Student: The target is a HugZ family protein from Clostridium.

Target sequence: MENLIKNNKTLIISSLDKENNAKISYSPFVYMNNKLYIYISKVAEHYNNILNNGNISVMIIEDEKDAKVTFARNRVSFTGKATRIEDDEEIFSEFSKKQGENIMNMLRKMDFNIFEIVIEKGRYVEGFGKAFDIRNENNELILEHVKLDKNHSN

Starting nanobody, numbered sequentially along its chain: QVQLVESGGGLVQTGDSLRLSCAASGRTSSLNAMGWFRQAPGKERELVAAIIVDINVLYYADFAKGRFTISRDNAKNMLYLRMSSLKPEDTAVYYCAAGEEEKSLRNFRNADYWGQGTQVTVSS

A model of the two together, with the target as the first chain:
Amino acid sequence: MENLIKNNKTLIISSLDKENNAKISYSPFVYMNNKLYIYISKVAEHYNNILNNGNISVMIIEDEKDAKVTFARNRVSFTGKATRIEDDEEIFSEFSKKQGENIMNMLRKMDFNIFEIVIEKGRYVEGFGKAFDIRNENNELILEHVKLDKNHSN
Amino acid sequence: QVQLVESGGGLVQTGDSLRLSCAASGRTSSLNAMGWFRQAPGKERELVAAIIVDINVLYYADFAKGRFTISRDNAKNMLYLRMSSLKPEDTAVYYCAAGEEEKSLRNFRNADYWGQGTQVTVSS
């Protein structure tokens, strides 16, 4: 799980539009204090979707090029509540470390805002046969091994 | 390069609580995970609980859920295991363990560094 978070600069987002249709998008992200932070443009469709309905899912998945088996790529998904927050220099410092200072300085001059994702639950899957449920208790994420003798890992 | 020293074991009665401590010293900045294993006589060593340090994610074995709490004090380089509602089947040598790569403890099998162990005995 840690390698997925470290090695990926963006995550995939599932959000709902005004008509409750599922929409897929992506964003730069950071993981900090057991929360996720995304940085999205005010003119993007997902900005308004998330602002109007903060109940989203996100996924971080191993690149297809790095996968040993394409349908067994390492991945983590989270369900959580996204809320727009004001600019925060500590969060921007983490974005600059992960994404690069030049890119972040450019994006900060544009119409971008930070959204904080409070993780409610998740699932981490590693290859075939290793799956973990993730739950949040008082801002502590807890992995629980999923028994796979009944079904394939999701 | 990393030394782990456990303390806090002993003889207790069924239903009692106990806190184990582990002091880490040396090149602790290279550690990615820390945890507790236990080994009962005639049984294989098994993972009890772990912390993935960089992302602060916890893991508990099924027998530990709701009874045991793992925690870490970064400033003191201390790892703790608070055990409550102890049962005779919890009798074992408890080992502090650490790994430089997440897969060691994540796979529930092994670690790069081990303490000498502390005996916990739970009487009926």

Tutor: Every structure and binding outcome here is a prediction from modelled complexes, not a measurement.

Student: What happens to predicted binding in the binder's Ile55→Ser variant?

Tutor: It likely drops sharply. Ile55, in CDR2, rests against the target's Glu2, Ile5 and Tyr31 and hydrogen-bonds to Tyr31 through the backbone. The serine variant cannot be placed reliably, but a small polar side chain presumably leaves that partly hydrophobic patch uncovered. The starting design remains the running best.

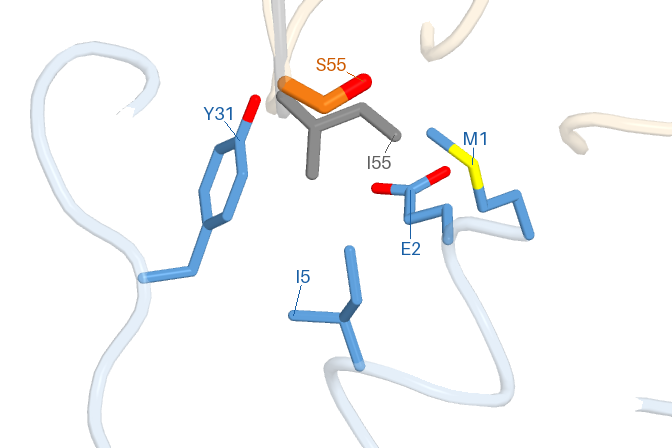
Ile55→Ser, overlaid on the earlier pose near target Met1, Glu2, Ile5 and Tyr31, with the old side chain gray, the new one orange and target residues blue. Dashes in these pictures mark polar contacts in a single prediction; only those that persist from model to model count as bonds in the text.

Student: Is Asp54→Glu with Leu58→Arg, both in CDR2, predicted to strengthen or weaken binding?

Tutor: To weaken it. Glu54, like the aspartate, forms a salt bridge with target Lys6 while sitting near the similarly charged Glu2. Arg58 keeps the backbone hydrogen bonds to target Leu141 and Leu143 and adds a salt bridge to Glu140, but loses leucine's contact with Ile142. That trade may be unfavorable, though the two substitutions cannot be separated.

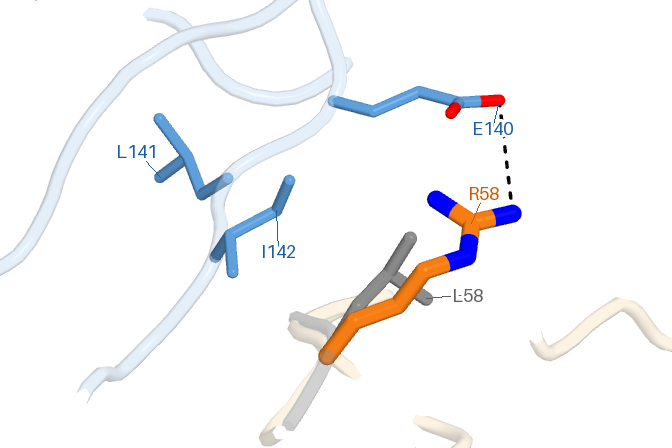
Leu58→Arg beside target Glu140, Leu141 and Ile142.

Student: My colleague thinks Tyr59→Trp would bind more poorly than the running best. Is that so?

Tutor: The predictions agree, by a wide margin. Tyr59, in CDR2, leans on Leu143 in a target strand. No dependable arrangement emerges with tryptophan, whose larger ring may not fit beside the backbone pairing at binder position 58.

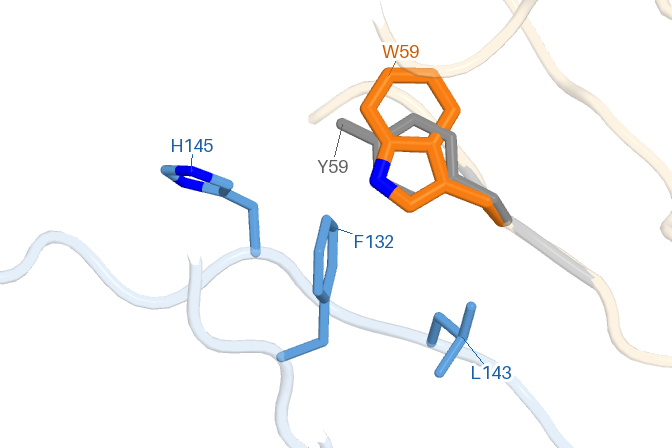
Tyr59→Trp near target Phe132, Leu143 and His145.

Student: Does Asn107→Asp, in CDR3, make the modelled association less stable?

Tutor: No, it becomes more stable. The asparagine's hydrogen bond to target Lys130 becomes a salt bridge, which apparently outweighs bringing a negative charge near target Glu126. The binder's Arg106 also gains contact with target Phe132, and its Ile55 with target Met1. This becomes the running best.

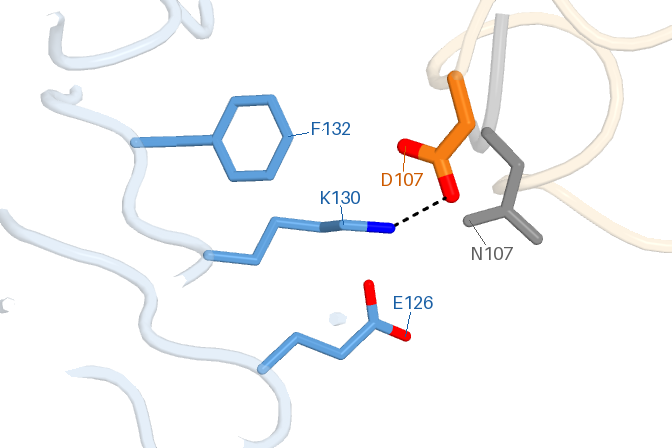
Asn107→Asp with target Glu126, Lys130 and Phe132.

Student: What happens with Asp54→Arg and Val57→Trp together?

Tutor: Predicted binding falls steeply. Asp54 pairs with target Lys6, while Val57 nestles among target Met1, Leu141 and Leu143. The variant has no trustworthy placement. Tryptophan could overcrowd valine's niche, or the charge reversal could hurt; this round cannot tell us which.

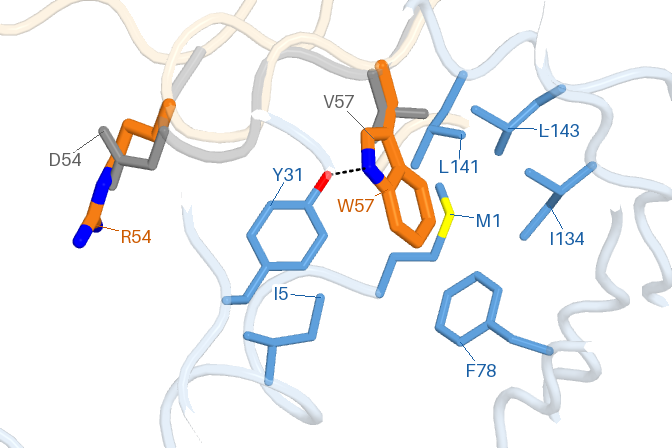
Val57→Trp and Asp54→Arg, with target residues including Met1, Ile5, Tyr31, Leu141 and Leu143.

Student: Is Asn32→Ser with Leu58→Ser expected to strengthen or weaken binding?

Tutor: To weaken it. Binder position 32, in CDR1, only grazes target Glu2 either way. Ser58 keeps the backbone pairing, and both it and the binder's Tyr60 gain hydrogen bonds to target Glu140. These contacts don't explain the decline, although losing leucine's nonpolar bulk might contribute.

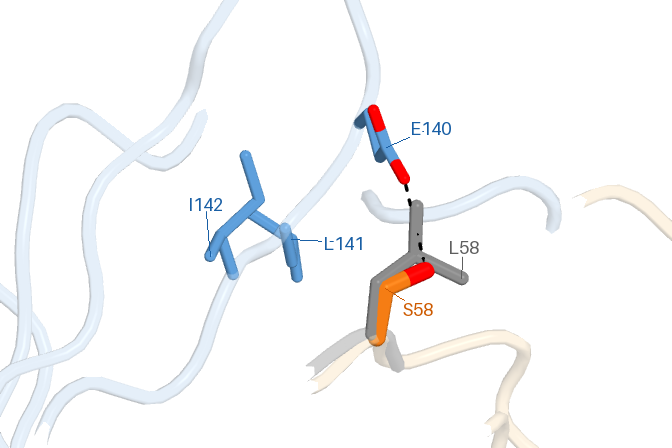
Leu58→Ser beside target Glu140, Leu141 and Ile142.

Student: Would my colleague be right to expect poorer binding from Asp54→Arg with Ser104→Thr?

Tutor: No, it is predicted to bind more strongly. Arg54 gives up the salt bridge and sits near the positive target Lys6, but it no longer sets a negative charge against target Glu2. The binder's Glu102 also stops crowding that charge, and its Lys103 gains a salt bridge to target Glu126. Position 104, in CDR3, makes no lasting contact with either side chain.

Less repulsion and a better seated CDR3 may explain the gain, but neither substitution earns the credit alone. Both join Asp107 in the running best. Since Arg54 is tolerated here, Trp57 looks the likelier problem in the earlier pair.

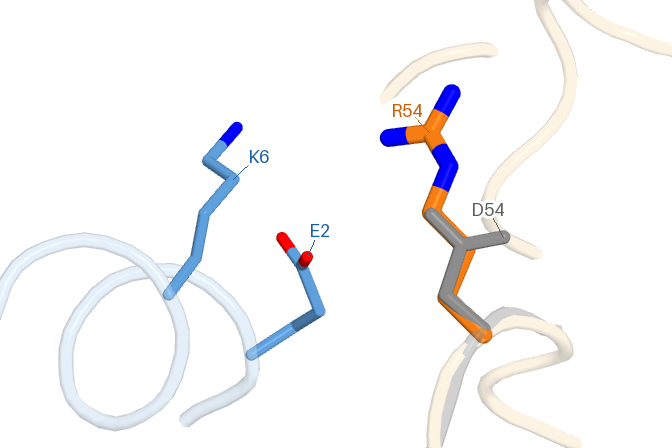
Asp54→Arg near target Glu2 and Lys6.

Student: Does Arg106→Thr destabilize the association?

Tutor: Yes, greatly, in the predictions. Arg106, in CDR3, forms a salt bridge with target Glu126 and lies against Phe132. Threonine touches only target Lys130, and the bridge from binder Lys103 to Glu126 disappears too. Arginine's reach and charge seem to anchor this loop.

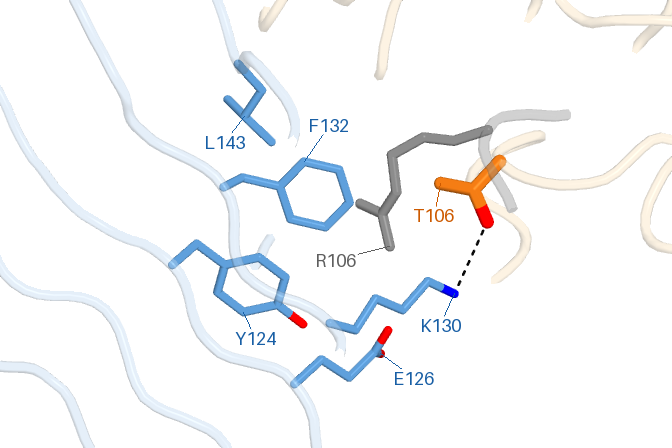
Arg106→Thr among target Tyr124, Glu126, Lys130, Phe132 and Leu143.

Student: What happens to binding with Asn32→Ser and Glu102→Gly?

Tutor: It likely goes down. Glu102, in CDR3, hydrogen-bonds to the backbone of target Met1 and Glu2; glycine loses that hold, and Ser32 only brushes Glu2, where asparagine sits closely. Binder Lys103 also lets go of target Glu126. New salt bridges, from binder Arg54 to target Glu2 and binder Glu101 to target Lys6, apparently fail to compensate.

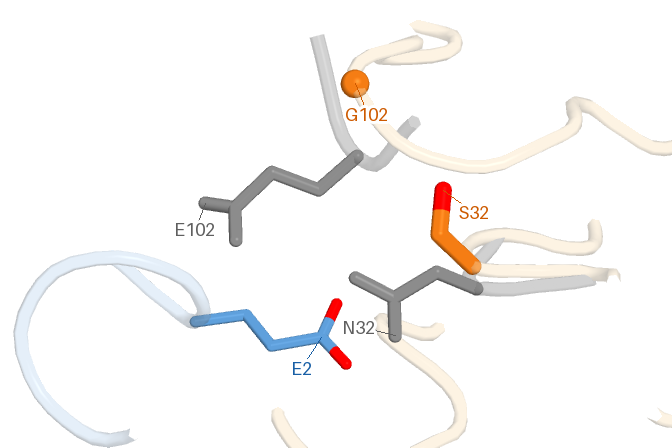
Glu102→Gly and Asn32→Ser near target Glu2, with the old binder overlaid on the new pose.

Student: Is Ile52→Leu predicted to strengthen or weaken binding?

Tutor: Neither; predicted binding stays about the same. Ile52, in CDR2, skims target Glu2 and Leu143, and leucine skims only Leu143. Exchanging similar side chains at such a light contact plausibly matters little. The running best keeps isoleucine.

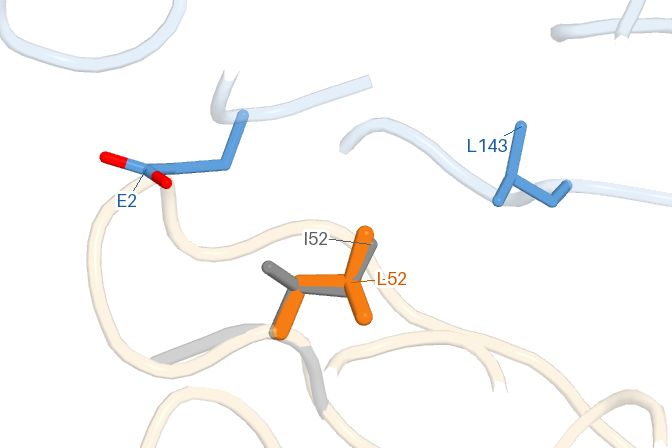
Ile52→Leu near target Glu2 and Leu143.

Student: My colleague expects Leu105→Val to bind more poorly than the running best. What is your view?

Tutor: The predictions support your colleague. Neither side chain at this CDR3 position holds any consistent contact with the target. Yet binder Lys103 loses its bridge to target Glu126, and binder Glu102 again sits near the negative target Glu2. Valine, branched close to the backbone, may reshape the loop.

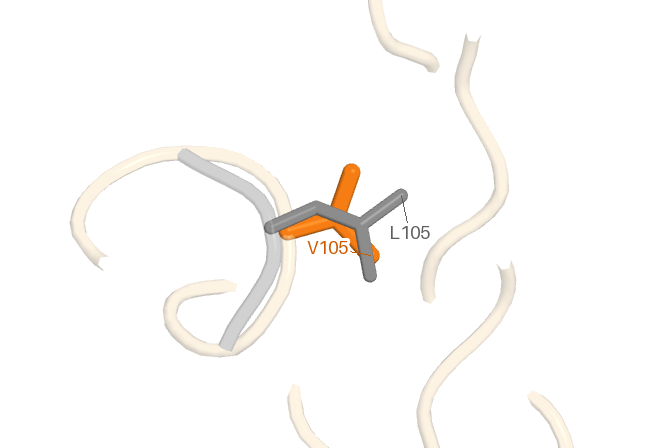
Leu105→Val, with no target residue close enough to draw.

Student: Does Glu100→Gly with Asp107→Asn make the association less stable?

Tutor: Yes, the modelled association is much less stable. Binder position 100, in CDR3, stays clear of the target either way, but Asn107 loses the salt bridge and all steady contact with target Lys130. Binder Ile55 also leaves target Met1 and Ile5, despite new bonds from binder Asn32 and Arg54 to target Glu2. This fits the earlier benefit of Asp107, though glycine may also loosen the loop.

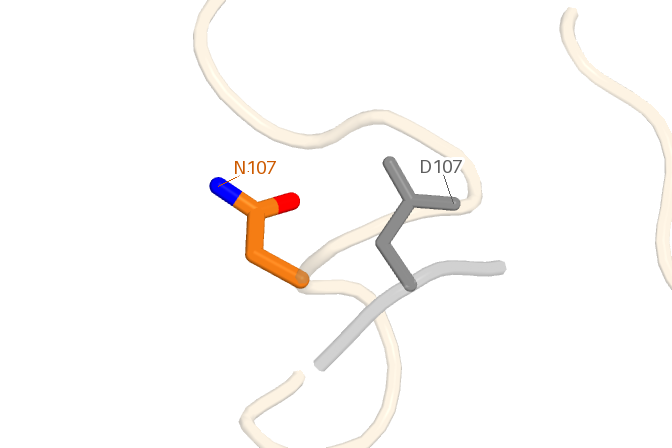
Asp107→Asn, with the old binder overlaid on the new pose and no target residue close enough to draw.

Student: What happens with Leu58→Gln and Tyr59→Phe?

Tutor: Binding likely goes down a great deal. Leu58 lies against target Glu140 and Ile142, and Tyr59 against target Phe132 and Leu143. The variant's position is too uncertain to read contacts from. Making position 58 polar, removing tyrosine's hydroxyl, or both could be responsible.

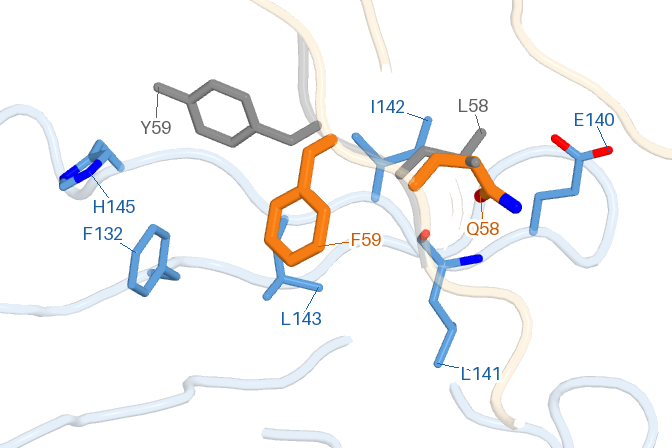
Leu58→Gln and Tyr59→Phe beside target Phe132, Glu140, Leu141, Ile142, Leu143 and His145.

Student: Is Ile52→Ser with Asp107→Thr predicted to strengthen or weaken binding?

Tutor: To weaken it substantially. Ser52 retains only a faint touch on target Glu2. Thr107 still meets target Lys130 but cannot form a salt bridge. Binder Lys103 loses its bridge to target Glu126, and binder Tyr60 its contact with target Ile142. The missing charge is a plausible cause, though Ser52 may share the blame.

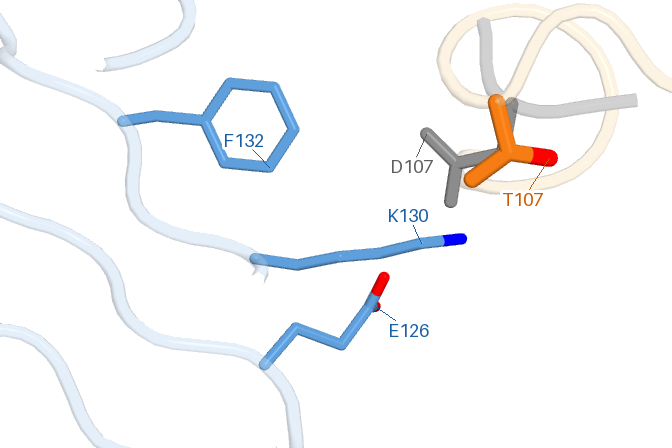
Asp107→Thr with target Glu126, Lys130 and Phe132.

Student: Is my colleague right that Asn56→Gln with Asp107→Gln would bind more poorly?

Tutor: Yes, far more poorly, as computed. Asn56, in CDR2, makes only glancing contact with target Asn34 and Leu141, while Asp107 pairs with target Lys130. The variant cannot be positioned with confidence. Neutral glutamine cannot preserve that charge pair, but the effect of lengthening position 56 is unresolved.

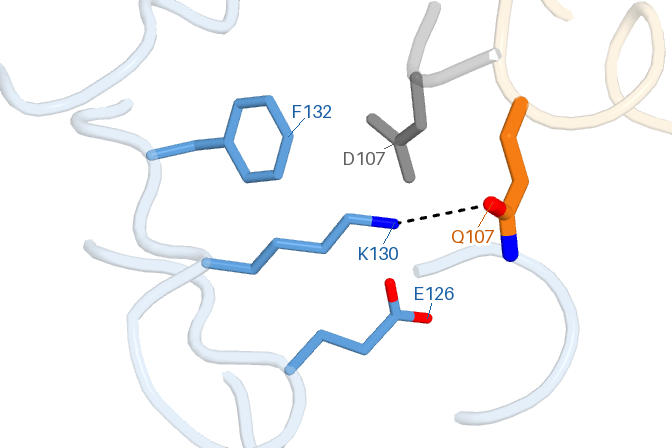
Asp107→Gln near target Glu126, Lys130 and Phe132.

Student: Which design comes out best overall?

Tutor: The one carrying Asp54→Arg, Ser104→Thr and Asn107→Asp. It is predicted to bind far better than the start, with moderate confidence in its modelled interface.

Final sequence: QVQLVESGGGLVQTGDSLRLSCAASGRTSSLNAMGWFRQAPGKERELVAAIIVRINVLYYADFAKGRFTISRDNAKNMLYLRMSSLKPEDTAVYYCAAGEEEKTLRDFRNADYWGQGTQVTVSS

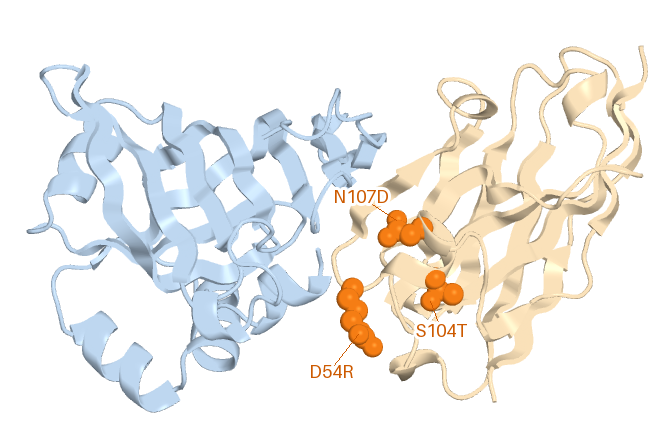
The whole final complex, with the target pale blue, the binder pale orange and the side chains that differ from the start as orange spheres.

Student: So what does this target want from a binder?

Tutor: The predictions favor a closely fitted, largely hydrophobic CDR2. Binder Ile55 covers the target's N-terminal residues and Tyr31, while compact Val57, Leu58 and Tyr59 lie along the target strand from Glu140 to Leu143, with Leu58 pairing backbone to backbone. Framework Tyr60 and Lys65 extend that contact to target Ile142 and Glu144.

In CDR3 they favor complementary charges: binder Asp107 for target Lys130, and Arg106 and Lys103 for target Glu126. Binder Glu102 holds the backbone at the target's N-terminus, and Arg54 and Thr104 are favored as a pair.

They argue against serine at binder position 55, tryptophan at 59 and probably 57, and losing the charge at 106 or 107. Polar replacements at 58 also look unpromising, though each comes with a second substitution. Even Leu105, which stays off the target, is best kept, probably because it helps position its neighbors.